Nanobody substitutions at the surface of a DUF302 protein

The starting design is a nanobody of 113 residues, modelled with its CDR1 and CDR3 loops resting against helices and strands of the target, a bacterial DUF302 domain-containing protein. Every structure and outcome described here is computed rather than measured.

Target sequence: MLYQLKTRKKILDVARDLEAAAQRHKFGIMGVIDLRAKMQEKGVAYDRDCLIVEVCNPQQAKKVLENHPEISTVLPCRISLYAEGGEVVVATIKPTAMMEMFRAAGLDETARDVERTLTVIMEEACR

Starting nanobody: QVQLVESGGGLVQPGRSLRLSCAASGYTLRYFIMAWYRQAPGKQRELVASINSGGKANYADSVKGRFTISRDNGKNTVYLQMNSLKPEDTAVYYCNVYRYDYWGQGTQVTVSS

Co-folded model of the target and the binder:
């Protein structure tokens, strides 16, 4: 269900390299969310670094949403970066697993293409 | 690589003002809380001010009303306007991505007659 990698790079260096890799592969960055910072602003103690990077290829999003607008509930694609044991875990839900969850049968090729590209992006960020 | 470079420090008389700048390169600051810390000789580094991605600021009690933190995401830069400077403000001032291990080299501020 998840695709994940680990790296010893510092988390903001991973985020920087992830954004650069996404751009090379024609994915736009829609935002970065610092969950630890958000919780601390609301007075919730939480000490694990955790970033959510939102990425989108608009052409692929259009293919999905034209006939399956309910899939917008899990878009844009999210890549999580979080600290674990001195490393950074880089993780995403596989697009193919998401399409199976929604029973979106006409989108298998689109899901595989997005998943292949996300895999490359994540691997480049961790190098 | 992500780098932060502070500037604007110097020697000034009590009651005067300085404006510090922190220029970032290698990655955008716009998503993150940015902070200024200071460290006087023989003392621990202390948080002076922070500013969230939306521009909301927080200050240490010792500088509230005198210092103003601001950001310009288009220039990838954070500022600290320091008014009504006191000898107690003498320190090396550091820019930081709040609660991450990304620091500038520091800029010296000295307030003395």
């Amino acid at each position: 269900m998840l695709y994940q990698l680990k790296t010893r790079k510092k988390i903001l260096d991973v985020a920087r390299d992830l954004e650069a890799a996404a751009q090379r592969h024609k994915f736009g960055i829609m935002g970065v969310i610092d969950l630890r910072a958000k919780m601390q602003e609301k007075g919730v103690a939480y000490d694990r670094d955790c970033l959510i990077v939102e990425v989108c290829n608009p052409q692929q999003a259009k293919k999905v949403l034209e006939n399956h607008p309910e899939i917008s509930t899990v878009l844009p694609c999210r890549i999580s970066l979080y600290a674990e044991g001195g490393e950074v875990v880089v993780a995403t839900i596989k697009p193919t697993a998401m399409m199976e969850m929604f029973r979106a049968a006409g989108l298998d090729e689109t899901a595989r293409d997005v998943e292949r590209t996300l895999t490359v992006i994540m691997e480049e960020a961790c190098r | 690589q992500v780098q932060l470079v502070e500037s604007g420090g110097g020697l000034v008389q009590p009651g005067r003002s300085l404006r510090l700048s922190c220029a970032a390169s290698g990655y955008t600051l716009r998503y993150f809380i940015m902070a200024w810390y200071r460290q006087a000789p023989g003392k621990q580094r202390e948080l002076v001010a922070s500013i969230n991605s939306g521009g909301k600021a927080n200050y240490a009690d010792s500088v509230k009303g005198r210092f103003t933190i601001s950001r310009d995401n288009g220039k990838n830069t954070v500022y600290l306007q320091m008014n009504s400077l006191k000898p107690e403000d003498t320190a090396v001032y550091y820019c930081n991505v709040y609660r991450y291990d990304y620091w500038g080299q520091g800029t010296q501020v000295t307030v003395s007659s």

Numbering runs sequentially along each chain, without an antibody scheme. In CDR1, Tyr27 lies against target Ala15, Arg16 and Glu19, hydrogen bonding to the last. Binder Tyr31 covers target Gly31 and Val32, Phe32 meets target Leu12 and Leu51, and Ile33 touches target Ala37 and Glu41.

In CDR3, Val97, Tyr100 and Tyr102 gather around target Leu12, and Tyr100 hydrogen bonds to target Asp34. Binder Arg99 forms a salt bridge with target Asp47, as does Asp101 with target Lys10. Each variant is made from the current lead, the best nanobody so far, and compared with it.

What effect do Phe32 to Ala and Asp101 to Glu together have on binding? Prediction: an unfavourable one, so the starting design remains the current lead. Phe32 normally rests on target Leu12 and Leu51, while Asp101 holds target Lys10 through a salt bridge and a backbone hydrogen bond. The variant cannot be placed reliably, so its contacts are unknown. Losing the ring from a hydrophobic patch is a plausible cause, but the two substitutions cannot be separated.

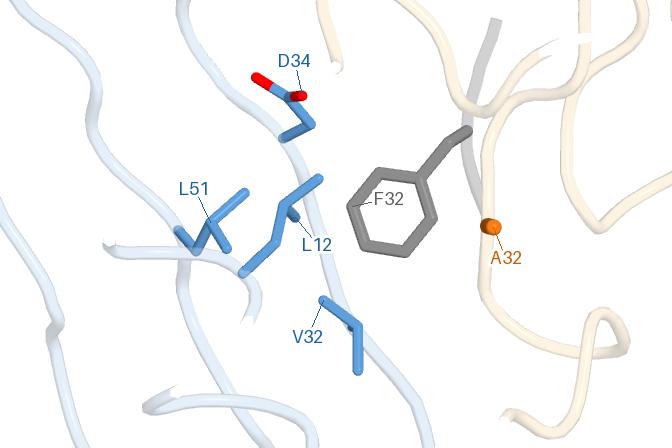
Phe32 to Ala near target Leu12, Val32, Asp34 and Leu51, with the old side chain gray, the new one orange and target residues blue. Dashes in these pictures mark polar contacts in a single prediction; a bond that most other predictions lack is treated as absent in the text.

How would Arg99 to Leu change the interaction? Prediction: it would strengthen it, and this variant becomes the current lead. Arginine pairs with target Asp47 but also brings its positive charge close to target Arg36. Leucine keeps the backbone hydrogen bond to target Arg36 and lies along the helix at target Arg36, Ala37 and Gln40. Binder Asn52 also gains a hydrogen bond to target Glu41. Better packing and relief from repulsion seem to outweigh the lost salt bridge.

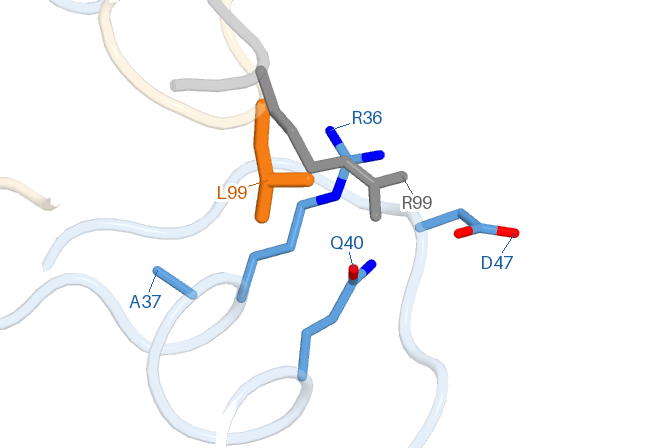
Arg99 to Leu beside target Arg36, Ala37, Gln40 and Asp47.

Does Tyr102 to Ser weaken the interaction? Prediction: no, it is essentially unaffected, and the current lead keeps Tyr102. Tyrosine touches target Lys10 and Leu12 and hydrogen bonds to the backbone of target Asp13, whereas serine makes no lasting contact. Among other shifts, binder Val2 picks up target Leu12 and Asp13, which may make up for the loss.

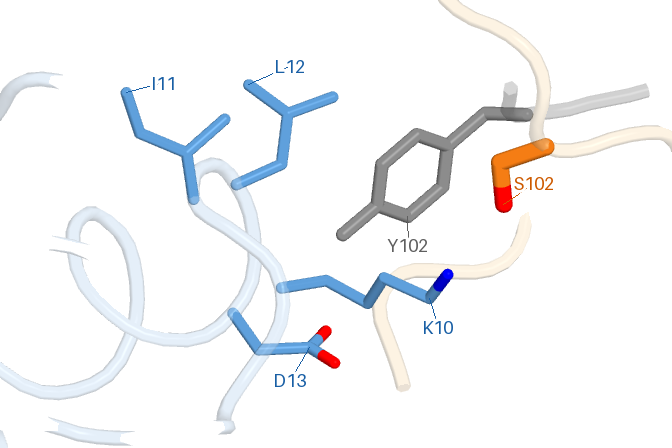
Tyr102 to Ser beside target Lys10, Ile11, Leu12 and Asp13.

Does the variant with Tyr27 to Arg and Tyr98 to Leu retain less affinity than the current lead? Prediction: yes, far less, and it is dropped. Tyr27 lies against target Ala15 and Arg16 and hydrogen bonds to target Glu19, while Tyr98 only grazes target Gln40. No dependable arrangement emerges for the variant. Repulsion between the new arginine and target Arg16 is possible, though either substitution could be responsible.

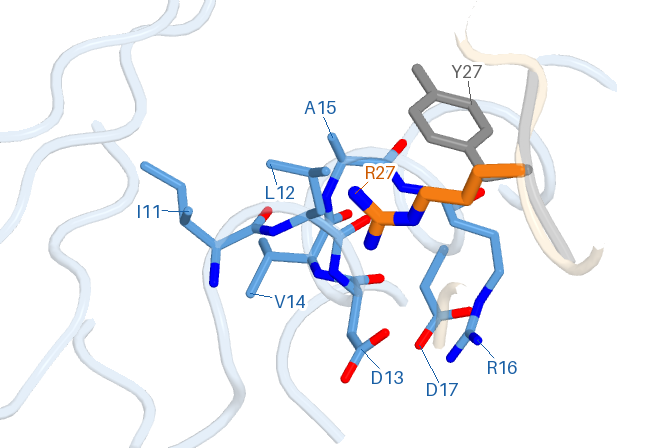
Tyr27 to Arg, with the variant laid onto the earlier design's pose, beside target Ile11 through Asp17.

What is the effect on binding of Arg30 to Lys with Ser53 to Asp? Prediction: binding improves, and both substitutions enter the current lead. Neither side chain at position 30 holds on to the target. In CDR2, Ser53 also lacks a steady partner, but Asp53 forms a salt bridge with target Lys38. Binder Phe32 additionally reaches target Asp34. The new charge pair is an attractive explanation, although this variant does not isolate it.

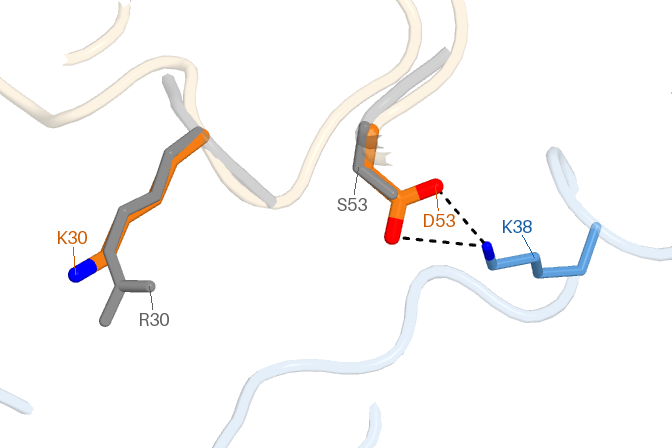
Ser53 to Asp and Arg30 to Lys, shown with target Lys38.

How would Leu99 to Arg change the interaction in this setting? Prediction: it would weaken it, so Leu99 stays. Arginine recovers the salt bridge with target Asp47 and still touches target Arg36 and Gln40, but loses leucine's contact with target Ala37. Despite some contacts gained elsewhere, this stretch of helix appears to prefer a nonpolar neighbour.

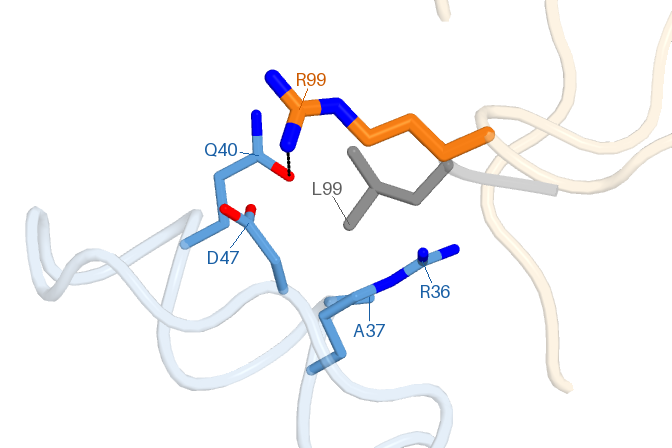
Leu99 to Arg beside target Arg36, Ala37, Gln40 and Asp47.

Does Ile33 to Thr weaken the interaction? Prediction: no, it is about the same, and the current lead is unchanged. Isoleucine sits against target Ala37 and Glu41, while the smaller, more polar threonine just brushes target Ala37. This suggests that isoleucine's packing here contributes little.

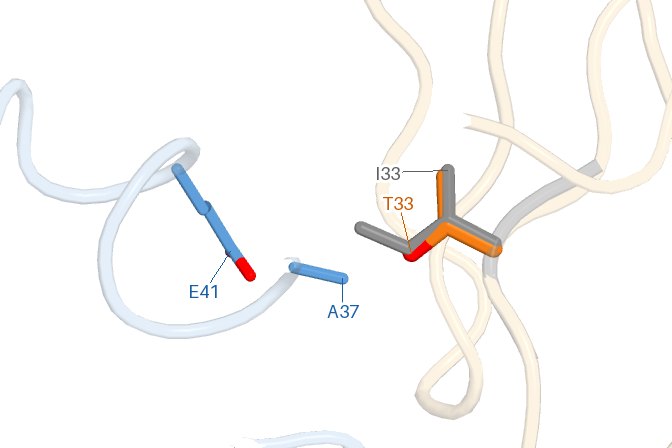
Ile33 to Thr beside target Ala37 and Glu41.

Does combining Ile33 to Thr with Leu99 to Arg leave less affinity than the current lead has? Prediction: yes, the variant retains less, and neither substitution is kept. Thr33 only skims isoleucine's partners, target Ala37 and Glu41. Arg99 adds a hydrogen bond to target Gln40 but gives up leucine's packing against target Arg36 and Ala37. The two single variants point to arginine as the likelier cause.

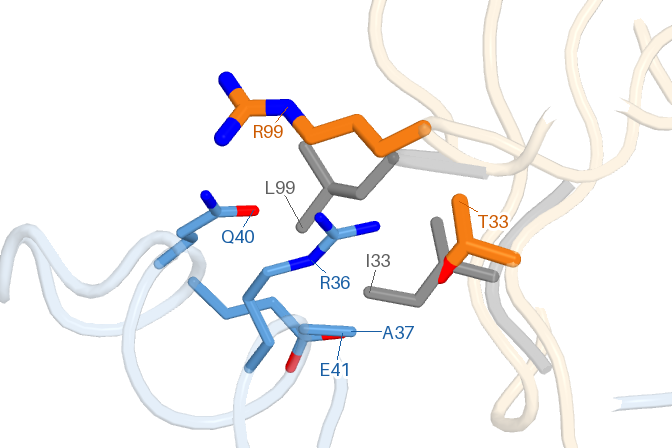
Leu99 to Arg and Ile33 to Thr beside target Arg36, Ala37, Gln40 and Glu41.

What does Asp53 to Phe do to binding? Prediction: binding suffers, so Asp53 remains. The ring leans on target Lys38 in place of the salt bridge, and binder Phe32 loses touch with target Asp34. A complementary charge seems to suit this lysine better than nonpolar contact does.

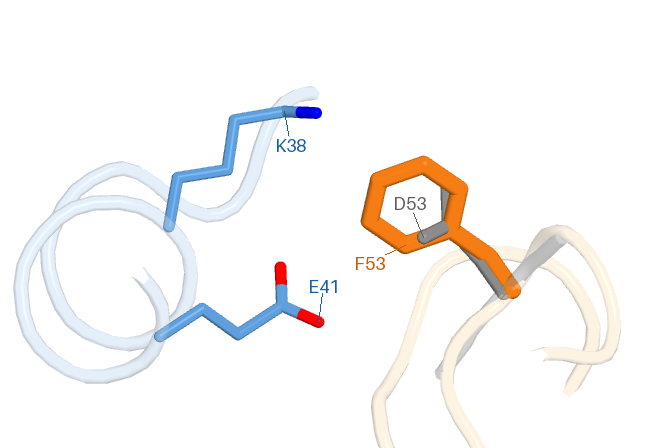
Asp53 to Phe beside target Lys38 and Glu41.

How would Tyr27 to Phe together with Ile33 to Phe change the interaction? Prediction: they would strengthen it, and both join the current lead. Without the hydroxyl, residue 27 leaves target Ala15, Arg16 and Glu19 for target Leu12, and binder Thr28 takes over the hydrogen bond to target Glu19. Phe33 keeps isoleucine's contacts with target Ala37 and Glu41 and extends to target Lys38. Some neighbouring contacts are lost, but more burial of the leucine and broader coverage of the helix could each help. Their shares are unknown.

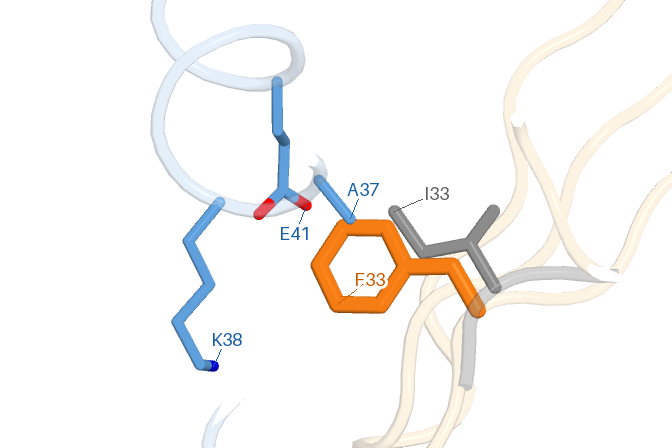
Ile33 to Phe beside target Ala37, Lys38 and Glu41.

Do Tyr98 to Trp and Tyr100 to Phe weaken the interaction? Prediction: yes, they do, and both tyrosines stay. Trp98 keeps the contact with target Ala37 and adds target Gln40. Phe100 still meets target Ile11 and Asp49, but loses target Leu12 and the hydrogen bond to target Asp34. The missing hydroxyl may leave that acid poorly satisfied, though the bulkier tryptophan could also be at fault.

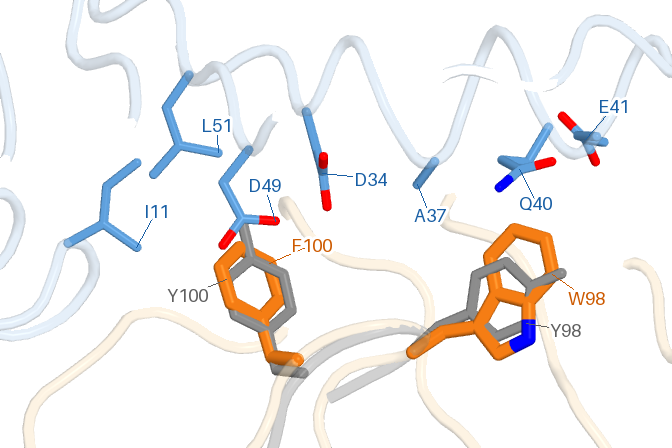
Tyr100 to Phe and Tyr98 to Trp among target residues including Ile11, Asp34, Ala37, Gln40 and Asp49.

Does the variant with Phe33 to Ile and Tyr100 to Arg retain less affinity than the current lead? Prediction: yes, it retains less and is set aside. Ile33 no longer reaches target Lys38. Arg100 forms salt bridges with target Asp34 and Asp49 and keeps target Leu12, but loses tyrosine's contact with target Ile11. The new charge pairs apparently do not repay the loss of both rings.

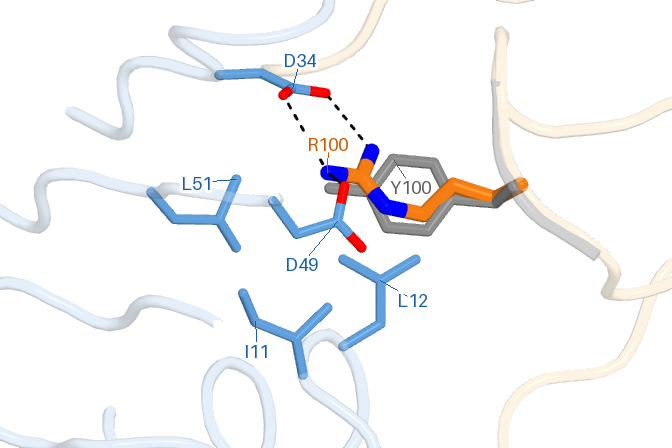
Tyr100 to Arg beside target Ile11, Leu12, Asp34, Asp49 and Leu51.

What effect does Tyr31 to Phe have on binding? Prediction: an unfavourable one, so Tyr31 is retained. Both rings cover target Gly31 and Val32 on a strand, and phenylalanine adds target Ile29. The contacts do not explain why removing the hydroxyl is costly.

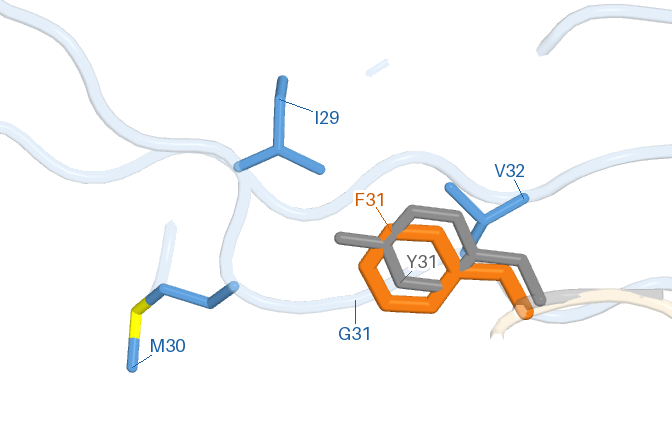
Tyr31 to Phe beside target Ile29, Met30, Gly31 and Val32.

How would Phe32 to Arg change the interaction? Prediction: it would weaken it greatly, and Phe32 stays. The ring occupies a hydrophobic patch formed by target Leu12, Val32 and Leu51. Arginine keeps the valine contact and makes a salt bridge with target Glu19, but abandons both leucines. A charge pair is probably a poor exchange for covering this nonpolar surface.

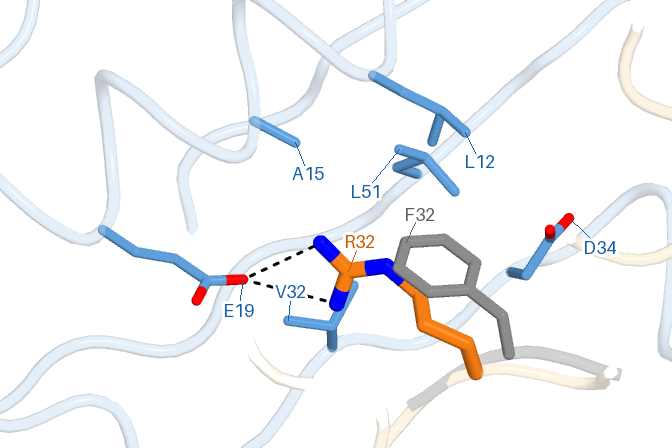
Phe32 to Arg among target residues including Leu12, Glu19, Val32 and Leu51.

Does Phe33 to Asp weaken the interaction? Prediction: yes, severely, and the current lead stands. The ring's packing across target Ala37, Lys38 and Glu41 disappears, and the new carboxylate sits near the negative charge of target Glu41. Since threonine could earlier replace isoleucine without evident cost, repulsion likely adds to the penalty of a smaller side chain.

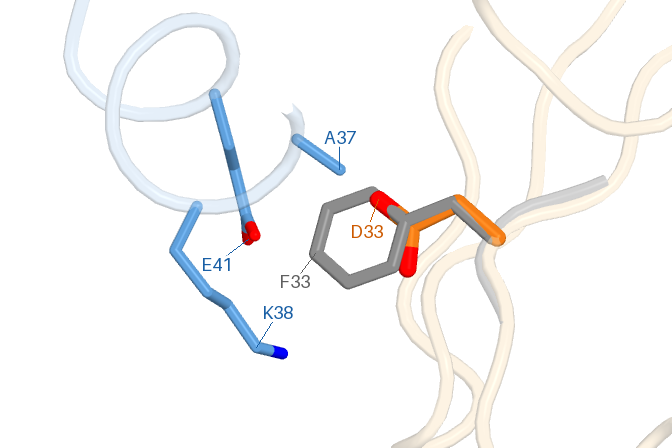
Phe33 to Asp beside target Ala37, Lys38 and Glu41.

Does the variant with Phe33 to Thr and Leu99 to Gly hold less affinity than the current lead? Prediction: yes, much less, and it is discarded. Where Phe33 spans target Ala37, Lys38 and Glu41, threonine hardly reaches the alanine. Gly99 preserves the backbone hydrogen bond to target Arg36 but has no side chain to lay against target Arg36 and Gln40. Together the substitutions probably leave too little packing on this helix.

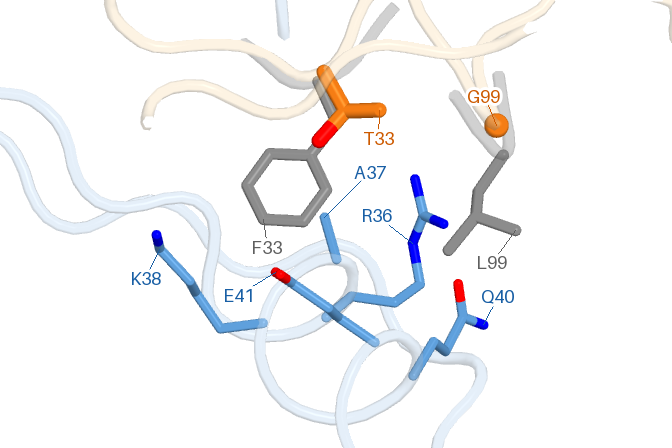
Leu99 to Gly and Phe33 to Thr beside target Arg36, Ala37, Lys38, Gln40 and Glu41.

What is the effect of Met34 to Leu on binding? Prediction: it is favourable, and the variant becomes the current lead. Neither side chain makes lasting contact with the target. Elsewhere, binder Val2 gains target Asp13 and Arg16, and binder Phe27 also reaches target Arg16. The benefit is presumably indirect, perhaps through a change in how CDR1 is supported.

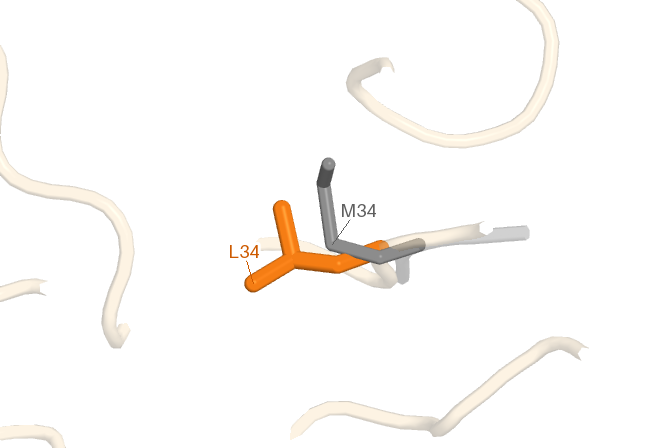
Met34 to Leu, with no target residue close enough to be drawn.

That variant is the best design overall. It carries Tyr27 to Phe, Arg30 to Lys, Ile33 to Phe, Met34 to Leu, Ser53 to Asp and Arg99 to Leu. It is predicted to bind far better than the starting design, and its interface is modelled with confidence.

Final nanobody: QVQLVESGGGLVQPGRSLRLSCAASGFTLKYFFLAWYRQAPGKQRELVASINDGGKANYADSVKGRFTISRDNGKNTVYLQMNSLKPEDTAVYYCNVYLYDYWGQGTQVTVSS

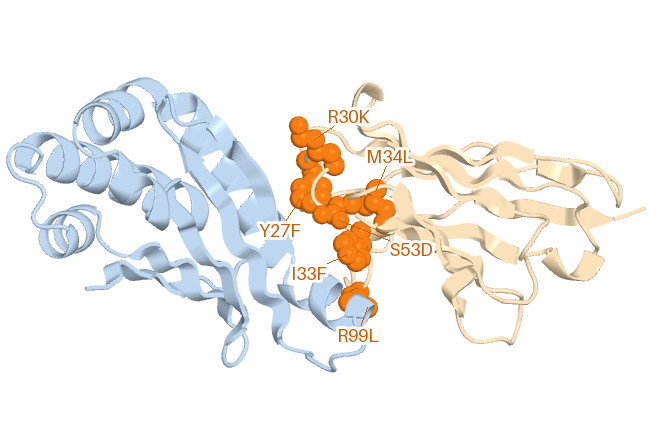
The whole final complex, with the target pale blue, the binder pale orange and side chains that differ from the start as orange spheres.

The predictions favour a binder that surrounds target Leu12 with nonpolar and aromatic side chains, here Val2, Phe27, Phe32, Val97, Tyr100 and Tyr102. Binder Phe32, which also covers target Val32 and Leu51, appears especially important, while position 102 tolerates serine. Tyrosine is preferred to phenylalanine at binder position 31. It also looks worth keeping at 100, where it combines packing with a hydrogen bond to target Asp34, although that evidence comes from paired substitutions.

Along the target helix from Arg36 to Glu41, the predictions favour phenylalanine at binder position 33, leucine at 99 and an aspartate at 53 to meet target Lys38. Away from direct contact, they prefer leucine to methionine at binder position 34. They discourage arginine at binder positions 32 and 99, an acid at 33, and shrinking 33 and 99 together. On this target, a salt bridge is expected to help where it adds to existing packing, and to be a poor trade where it displaces it.